Side-chain choices in a minibinder against Vibrio ThiS

The target is the sulfur carrier protein ThiS from Vibrio: MQVTVNQQVHFLEKNQYNLIQLLSRLSLNQQGIAIAINQDVIPKTQWTETILNDGDDVSVFTMIAGG

The starting design is a 93-residue minibinder: SYELILTRPGPDPPSLTVTSNSSVNLAQATIAFLMMAFPGAREGEDNPKDIINVEVRGMSKADRREFIRLLRELAEKYPAQRLKILRIIRKLQ

This is the structural model for those sequences.
């Protein structure tokens, strides 16, 4: 299965089709990030149930505490 | 490219800085920020003490109008964040 993450192509194995598994593969800390898939922002409460589909366009936004 | 900066003031405030060539990405980032900064939001609620600072850099007048148009579409799609989205639009105008 192929997805794009921040305009970079990624090929996912069968055990990486869940959003949480994708984040783990990318070594992304769930704290301080937000996710959109295609044009839909995915609330963190839905991440464990979110399944990726072939051709999905994933955007990762990193939040910074402080300032 | 465009730069969007969103901040909720306070001790160790959440902030979001996004650099992108896509106004769609910036509009999505705006929603993501609101969900993280105000996680208990409900439709029709907008506490006037909830302060939001917004700054956009690198947008022409036409680009800013398109960004505002996208935010208005998202305000209809995300009712819990609608009122704060409208407040952000007002700050950008």
């Amino acid at each position: 299965m192929q997805v794009t993450v921040n305009q970079q192509v990624h090929f996912l194995e069968k055990n990486q089709y869940n959003l949480i598994q994708l984040l783990s593969r990318l070594s992304l800390n769930q704290q301080g990030i937000a996710i959109a898939i295609n044009q839909d922002v995915i609330p963190k409460t839905q991440w464990t149930e979110t399944i990726l589909n072939d051709g999905d366009d994933v955007s990762v936004f990193t939040m910074i505490a402080g300032g | 490219s465009y730069e969007l900066i969103l901040t909720r003031p306070g001790p160790d405030p959440p902030s979001l800085t996004v650099t992108s060539n896509s106004s769609v990405n910036l509009a999505q980032a705006t929603i993501a920020f609101l969900m993280m900064a105000f996680p208990g939001a409900r439709e029709g609620e907008d506490n006037p003490k909830d302060i939001i600072n917004v700054e956009v850099r690198g947008m022409s007048k036409a680009d800013r109008r398109e960004f505002i148009r996208l935010l208005r579409e998202l305000a209809e799609k995300y009712p819990a964040q609608r009122l704060k989205i409208l407040r952000i639009i007002r700050k950008l105008q």

The site on ThiS has three parts. Phe61 and Met63 form a hydrophobic patch on a strand, Ile64 and Gly66 offer backbone hydrogen bonds toward the C-terminus, and the stretch from Asn38 to Val41 mixes polar groups with a small hydrophobic side chain. The starting binder covers the patch mainly with its first helix, pairs with the tail through its second strand and the preceding loop, and reaches target Asp40 and Val41 with Lys77 and Tyr78.

All structures and changes in binding described here are computed, and none has been checked by experiment. Each mutant is built on and compared with the best design so far, called the incumbent. Edits always refer to binder residues.

The first mutant, Phe33→Val, ranks worse than the starting design. Phe33 sits in the binder's first helix and rests against target Met63. With valine there, no reliable complex is predicted, so there are no new contacts to inspect. A likely reason is that the short side chain cannot reach the methionine as an aromatic ring does.

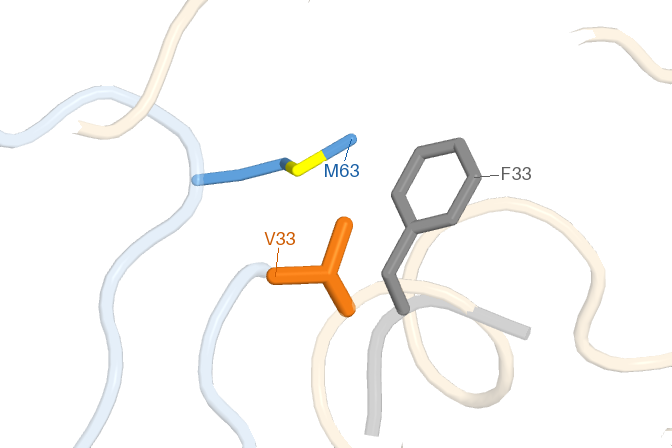
Phe33→Val beside target Met63, with the old side chain in gray, the new one in orange and the target in blue. In every panel, a dashed line is a polar contact in that particular model; a bond that most other predictions lack is treated as absent in the text.

Ser15→Thr/Phe33→Val is a predicted loss, again without a dependable binding mode. Ser15, in the binder's second strand, makes a backbone-to-backbone hydrogen bond with target Ile64, which threonine could in principle keep. Since Val33 is already unfavorable alone, all this shows about Thr15 is that it does not rescue the design.

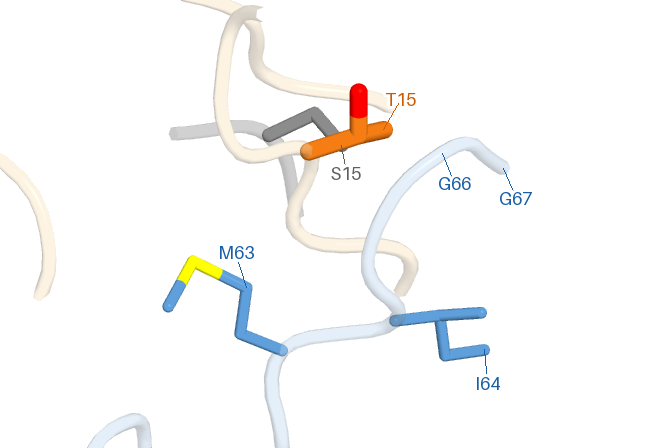
Ser15→Thr with target Met63, Ile64, Gly66 and Gly67.

Gln28→Glu/Lys77→Met is predicted to be damaging. In the incumbent, Gln28 of the first helix hydrogen-bonds to the backbone of target Asn38 and touches target Phe61, while Lys77 of the second helix forms a salt bridge with target Asp40. The mutant's placement is uncertain. It adds a negative charge near an acidic loop and removes a positive one, and either change could be responsible.

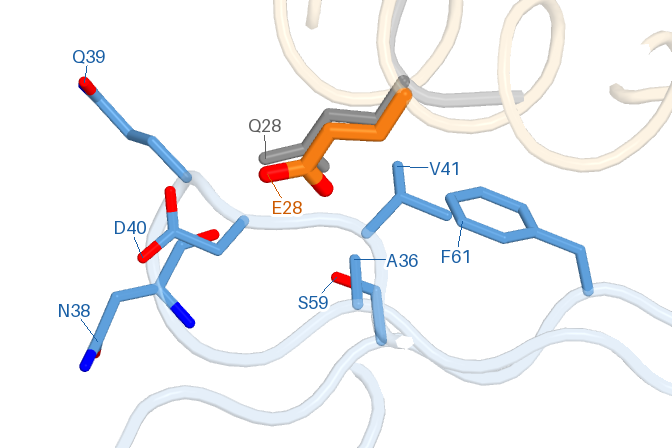
Gln28→Glu, laid onto the earlier design's pose, with target residues including Asn38, Asp40 and Phe61.

The pair Met35→Trp/Tyr78→Lys ranks worse. Binder Met35, in the first helix, lies against target Val41 and Pro43. Binder Tyr78, in a loop, touches the same valine and hydrogen-bonds to its backbone. No convincing complex emerges for the mutant, perhaps because two neighbors of that valine change shape at once, but their effects cannot be separated.

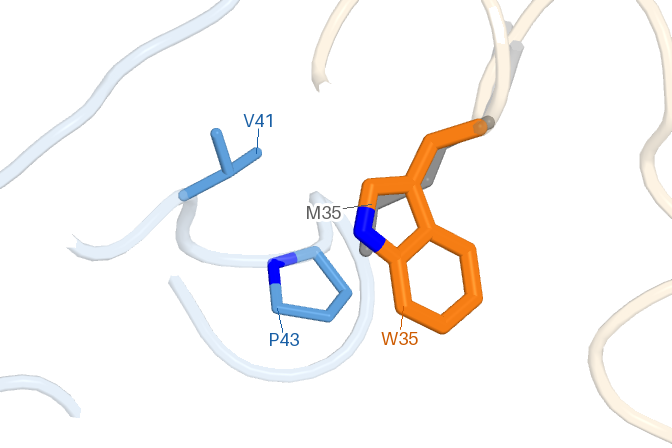
Met35→Trp beside target Val41 and Pro43.

Phe33→Ile comes out as a predicted loss. Isoleucine is larger than valine, yet it too leaves the binder without a well-defined position on the target. Both are β-branched, a shape less comfortable in helices, and neither offers a flat face to target Met63. Hydrophobicity alone appears insufficient here, and the starting design remains the incumbent.

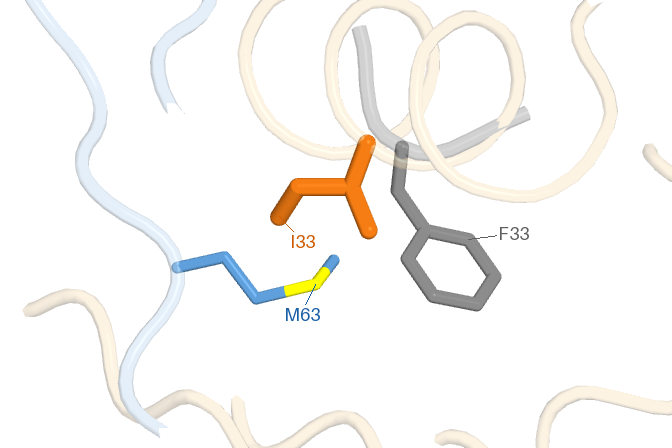
Phe33→Ile next to target Met63.

Gln28→Thr/Leu74→Lys ranks far better. Binder Thr28 gives up glutamine's bond to the target Asn38 backbone, instead hydrogen-bonding to and nestling against target Gln39 while staying on target Phe61. In the binder's second helix, Leu74 has no persistent target contact, whereas Lys74 bonds to the backbone of that same Gln39. A short hydroxyl side chain and a long, flexible donor thus hold one loop residue together. That plausibly explains the large predicted gain, though neither edit is tested alone. Both carry forward in the new incumbent.

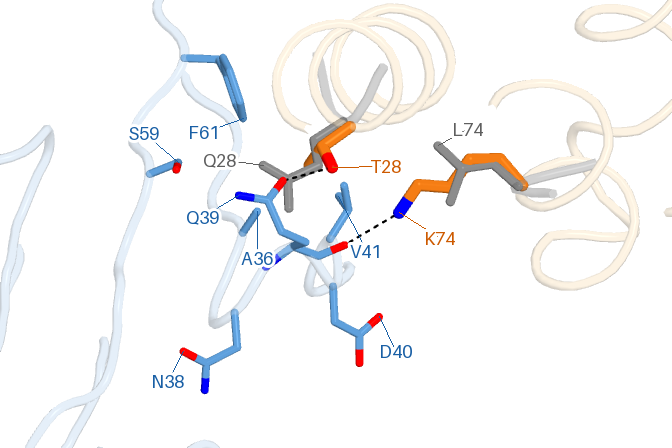
Gln28→Thr/Leu74→Lys with target residues including Asn38, Gln39, Asp40 and Phe61.

With Thr28→His/Met35→Val, the design ranks far worse. The edits remove the threonine that engages target Gln39 and Phe61 and shorten the side chain lying on target Val41 and Pro43. The resulting complex is too uncertain to read. A rigid imidazole may fit poorly in threonine's space, although the valine could contribute too.

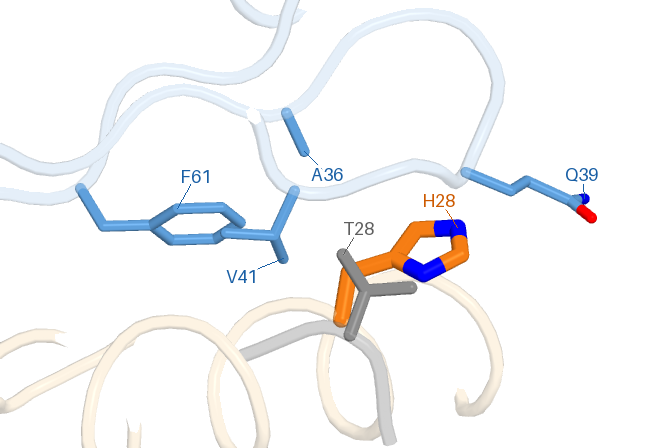
Thr28→His among target Ala36, Gln39, Val41 and Phe61.

Met36→Ala/Lys74→Ala is predicted to be damaging. From the binder's first helix, Met36 spans target Ile33, Ala34 and Met63, of which alanine reaches only Met63. Binder Ala74 cannot bond to the target Gln39 backbone, and binder Thr28 loses its hydrogen bond to that residue as well. Elsewhere, binder Pro14 leaves target Met63, while binder Tyr78 gains contact with target Val41. The loosened hold on the glutamine is a reasonable suspect, but the reduced packing may also matter.

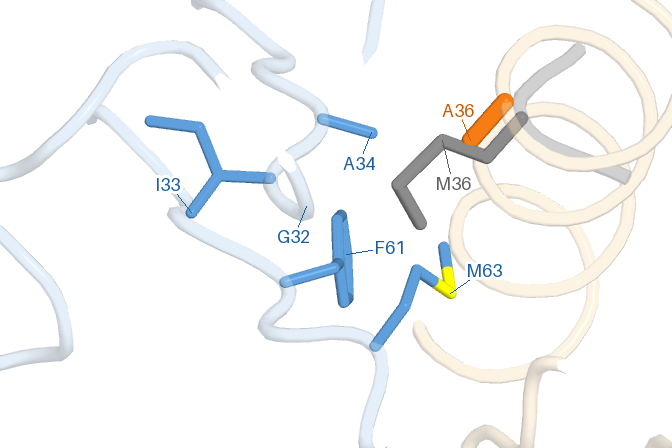
Met36→Ala with target Gly32, Ile33, Ala34, Phe61 and Met63.

Thr28→Tyr gives a large predicted loss. This single edit replaces the side chain that meets target Gln39 and Phe61, and it is enough to leave no trustworthy docked arrangement. Together with the histidine mutant, it suggests that the gap between the target's loop and strand has little room for a ring.

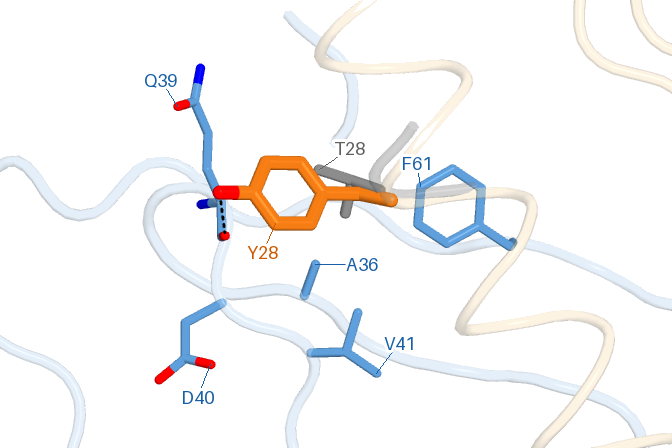
Thr28→Tyr among target Ala36, Gln39, Asp40, Val41 and Phe61.

The Ala29→Met/Met36→Ile mutant ranks worse. In the binder's first helix, Met29 touches target Phe61 just as alanine does. Binder Ile36 keeps methionine's partners and adds target Gly32 and Phe61, and binder Tyr78 picks up target Val41. However, the backbone bond between binder Ser15 and target Ile64 disappears. One reading is that the reshaped helix face shifts the binder enough to disturb the strand pairing. A longer list of contacts need not mean a better design.

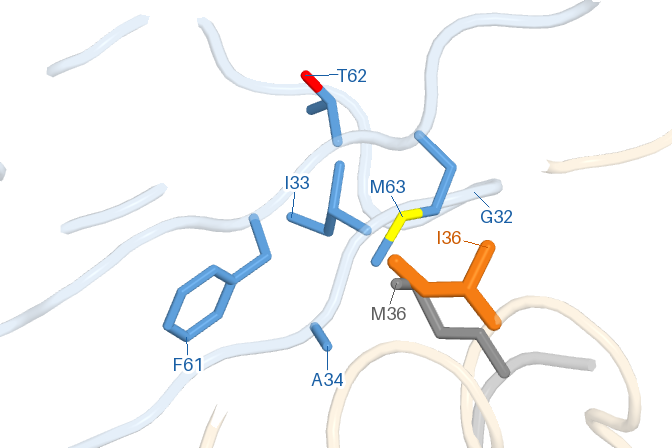
Met36→Ile with target residues including Gly32, Ile33, Ala34, Phe61 and Met63.

Ser15→Leu/Val24→Glu is predicted to be advantageous. The edited residues keep their partners: Leu15 retains the backbone bond to target Ile64, and Glu24, in the first helix, leans on target Gln39 as valine does. The difference appears at binder Asn25, which now hydrogen-bonds to target Ser59 and touches target Phe61. The benefit may therefore come from a subtle reseating of the helix, and it cannot be assigned to either edit. This mutant becomes the incumbent.

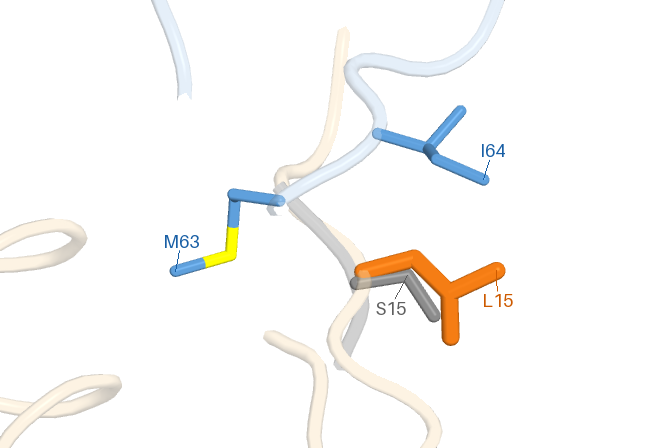
Ser15→Leu beside target Met63 and Ile64.

Asp12→Thr/Ile31→Val leaves the ranking about the same. The binder's loop residue Asp12 touches target Gly66 and bonds to its backbone, whereas threonine only grazes it. In the first helix, Val31 preserves isoleucine's contact with target Val41. The aspartate's bond to a probably flexible tail seems to be worth little. Neither edit is kept.

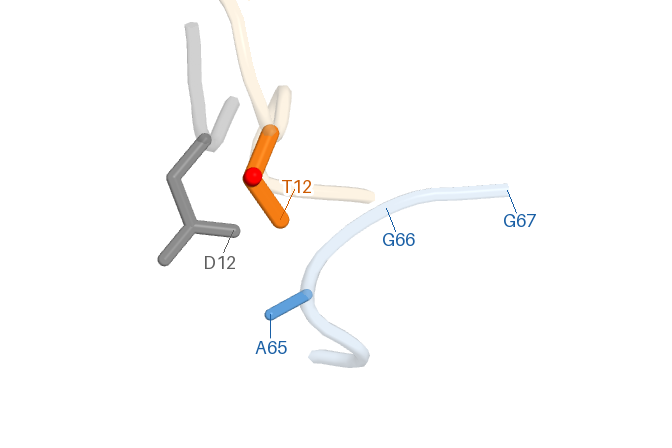
Asp12→Thr near target Ala65, Gly66 and Gly67.

Pro14→Leu ranks better. At this position in the binder's second strand, proline contacts target Met63, while leucine reaches both Met63 and Ala65. Binder Pro13, Leu15 and Ala32 also gain packing against target Gly66, Ile64 and Val41, respectively. In exchange, binder Asp12 loses its bond to target Gly66, and binder Met36 leaves target Ala34. Leucine probably helps through its longer hydrophobic reach and a backbone better suited to a strand. It joins the incumbent.

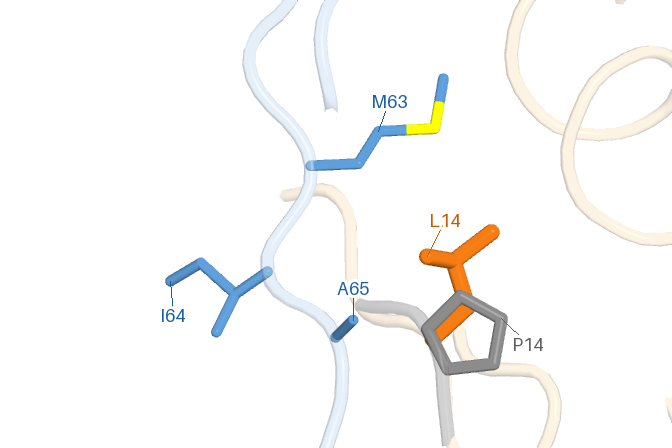
Pro14→Leu alongside target Met63, Ile64 and Ala65.

Pro13→His is predicted to be tolerated, with essentially no change in rank. In this binder loop, either residue sits against target Gly66 and makes the same backbone-to-backbone hydrogen bond. An interaction carried by the main chain would be expected to depend little on the side chain. The incumbent keeps its proline.

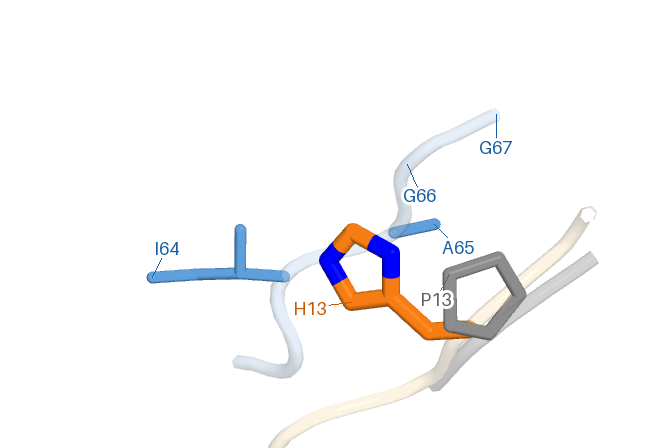
Pro13→His with target Ile64, Ala65, Gly66 and Gly67.

Met36→Glu/Arg42→Lys ranks about level with the incumbent. Binder Glu36 gives up methionine's contacts with target Gly32 and Ile33, stays against target Met63 and forms a salt bridge with target Lys44. Binder loop position 42 has no lasting contact with the target as either arginine or lysine. The new charge pair may offset the lost packing, and the edits are not carried forward.

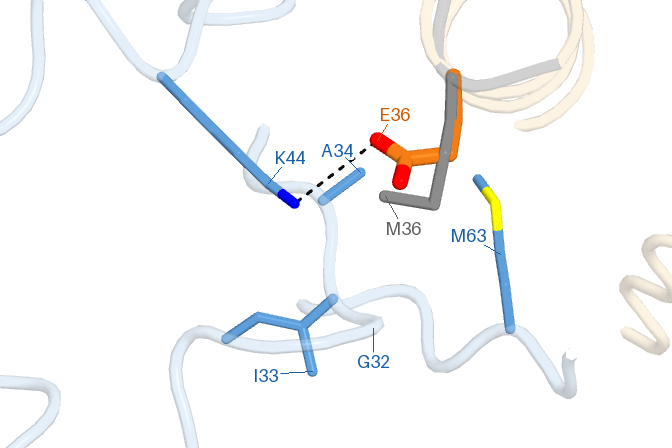
Met36→Glu with target Gly32, Ile33, Ala34, Lys44 and Met63.

For Met35→Asp, the prediction is roughly neutral. Methionine touches target Val41, aspartate makes no consistent contact, and binder Ala32 also slips off that valine. The contacts do not explain why this costs so little, though position 35 may simply be peripheral. The result hints that His28 is the main problem in Thr28→His/Met35→Val, bearing in mind that the residue and background differ. Met35 stays.

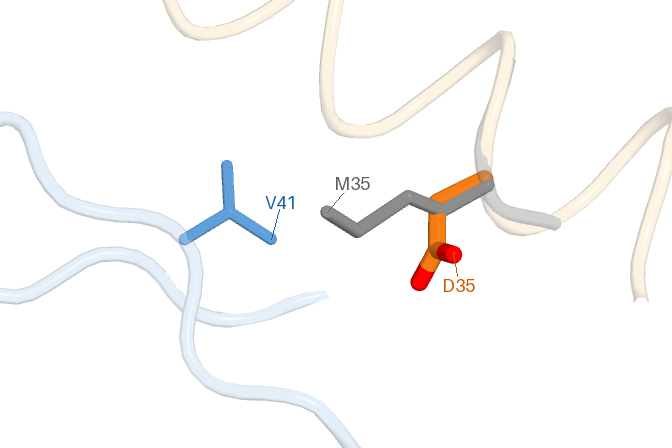
Met35→Asp beside target Val41.

Thr28→Met ranks worse. Methionine still lies against target Gln39 and Phe61 and also reaches target Ala36, but the hydrogen bond to the glutamine is gone, and binder Val18 loses contact with target Phe61. A flexible chain seems easier to accommodate here than a ring, yet its extra packing apparently does not make up for threonine's compact shape and hydroxyl. The incumbent stands.

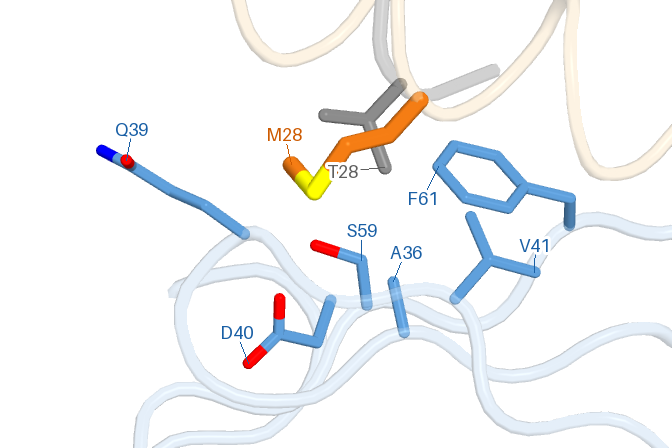
Thr28→Met with target residues including Ala36, Gln39 and Phe61.

The best design overall carries Pro14→Leu/Ser15→Leu/Val24→Glu/Gln28→Thr/Leu74→Lys. It ranks far better than the start, and its interface is predicted with confidence.

Its sequence is: SYELILTRPGPDPLLLTVTSNSSENLATATIAFLMMAFPGAREGEDNPKDIINVEVRGMSKADRREFIRLLREKAEKYPAQRLKILRIIRKLQ

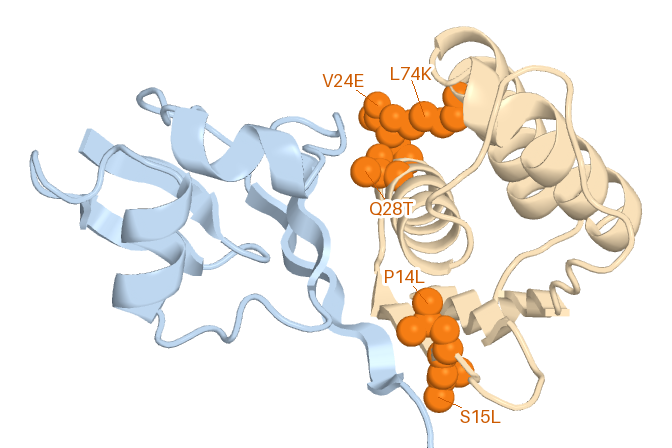
The whole final complex, with the target in pale blue, the binder in pale orange and the side chains that differ from the start as orange spheres.

At the target's Gln39 to Val41 loop, the predictions favor well-placed polar side chains. Binder position 28 does best with a small hydrogen-bonding residue, threonine, accompanied by lysine at 74 so that both engage target Gln39. Binder Lys77 supplies a positive charge for target Asp40, and binder Tyr78 bonds to that aspartate and to the target Val41 backbone. Both look worth keeping, although each is replaced only alongside another edit.

On the hydrophobic strand, the predictions favor binder Phe33 against target Met63, supported by leucines at 14 and 16, with Leu14 extending to target Ala65. Target Phe61 is covered by mostly small binder residues: Val18, Asn25, Thr28, Ala29 and Ala32. Along the tail, binder positions 13 and 15 should keep their backbone bonds to target Gly66 and Ile64, and binder Leu15 and Glu24 are favored as a pair.

Binder positions 12, 13, 31, 35, 36 and 42 each accept at least one substitution with little predicted effect. The changes to avoid are rings or long side chains at 28, valine or isoleucine at 33, and added packing that comes at the expense of the hydrogen bonds to target Gln39 or Ile64.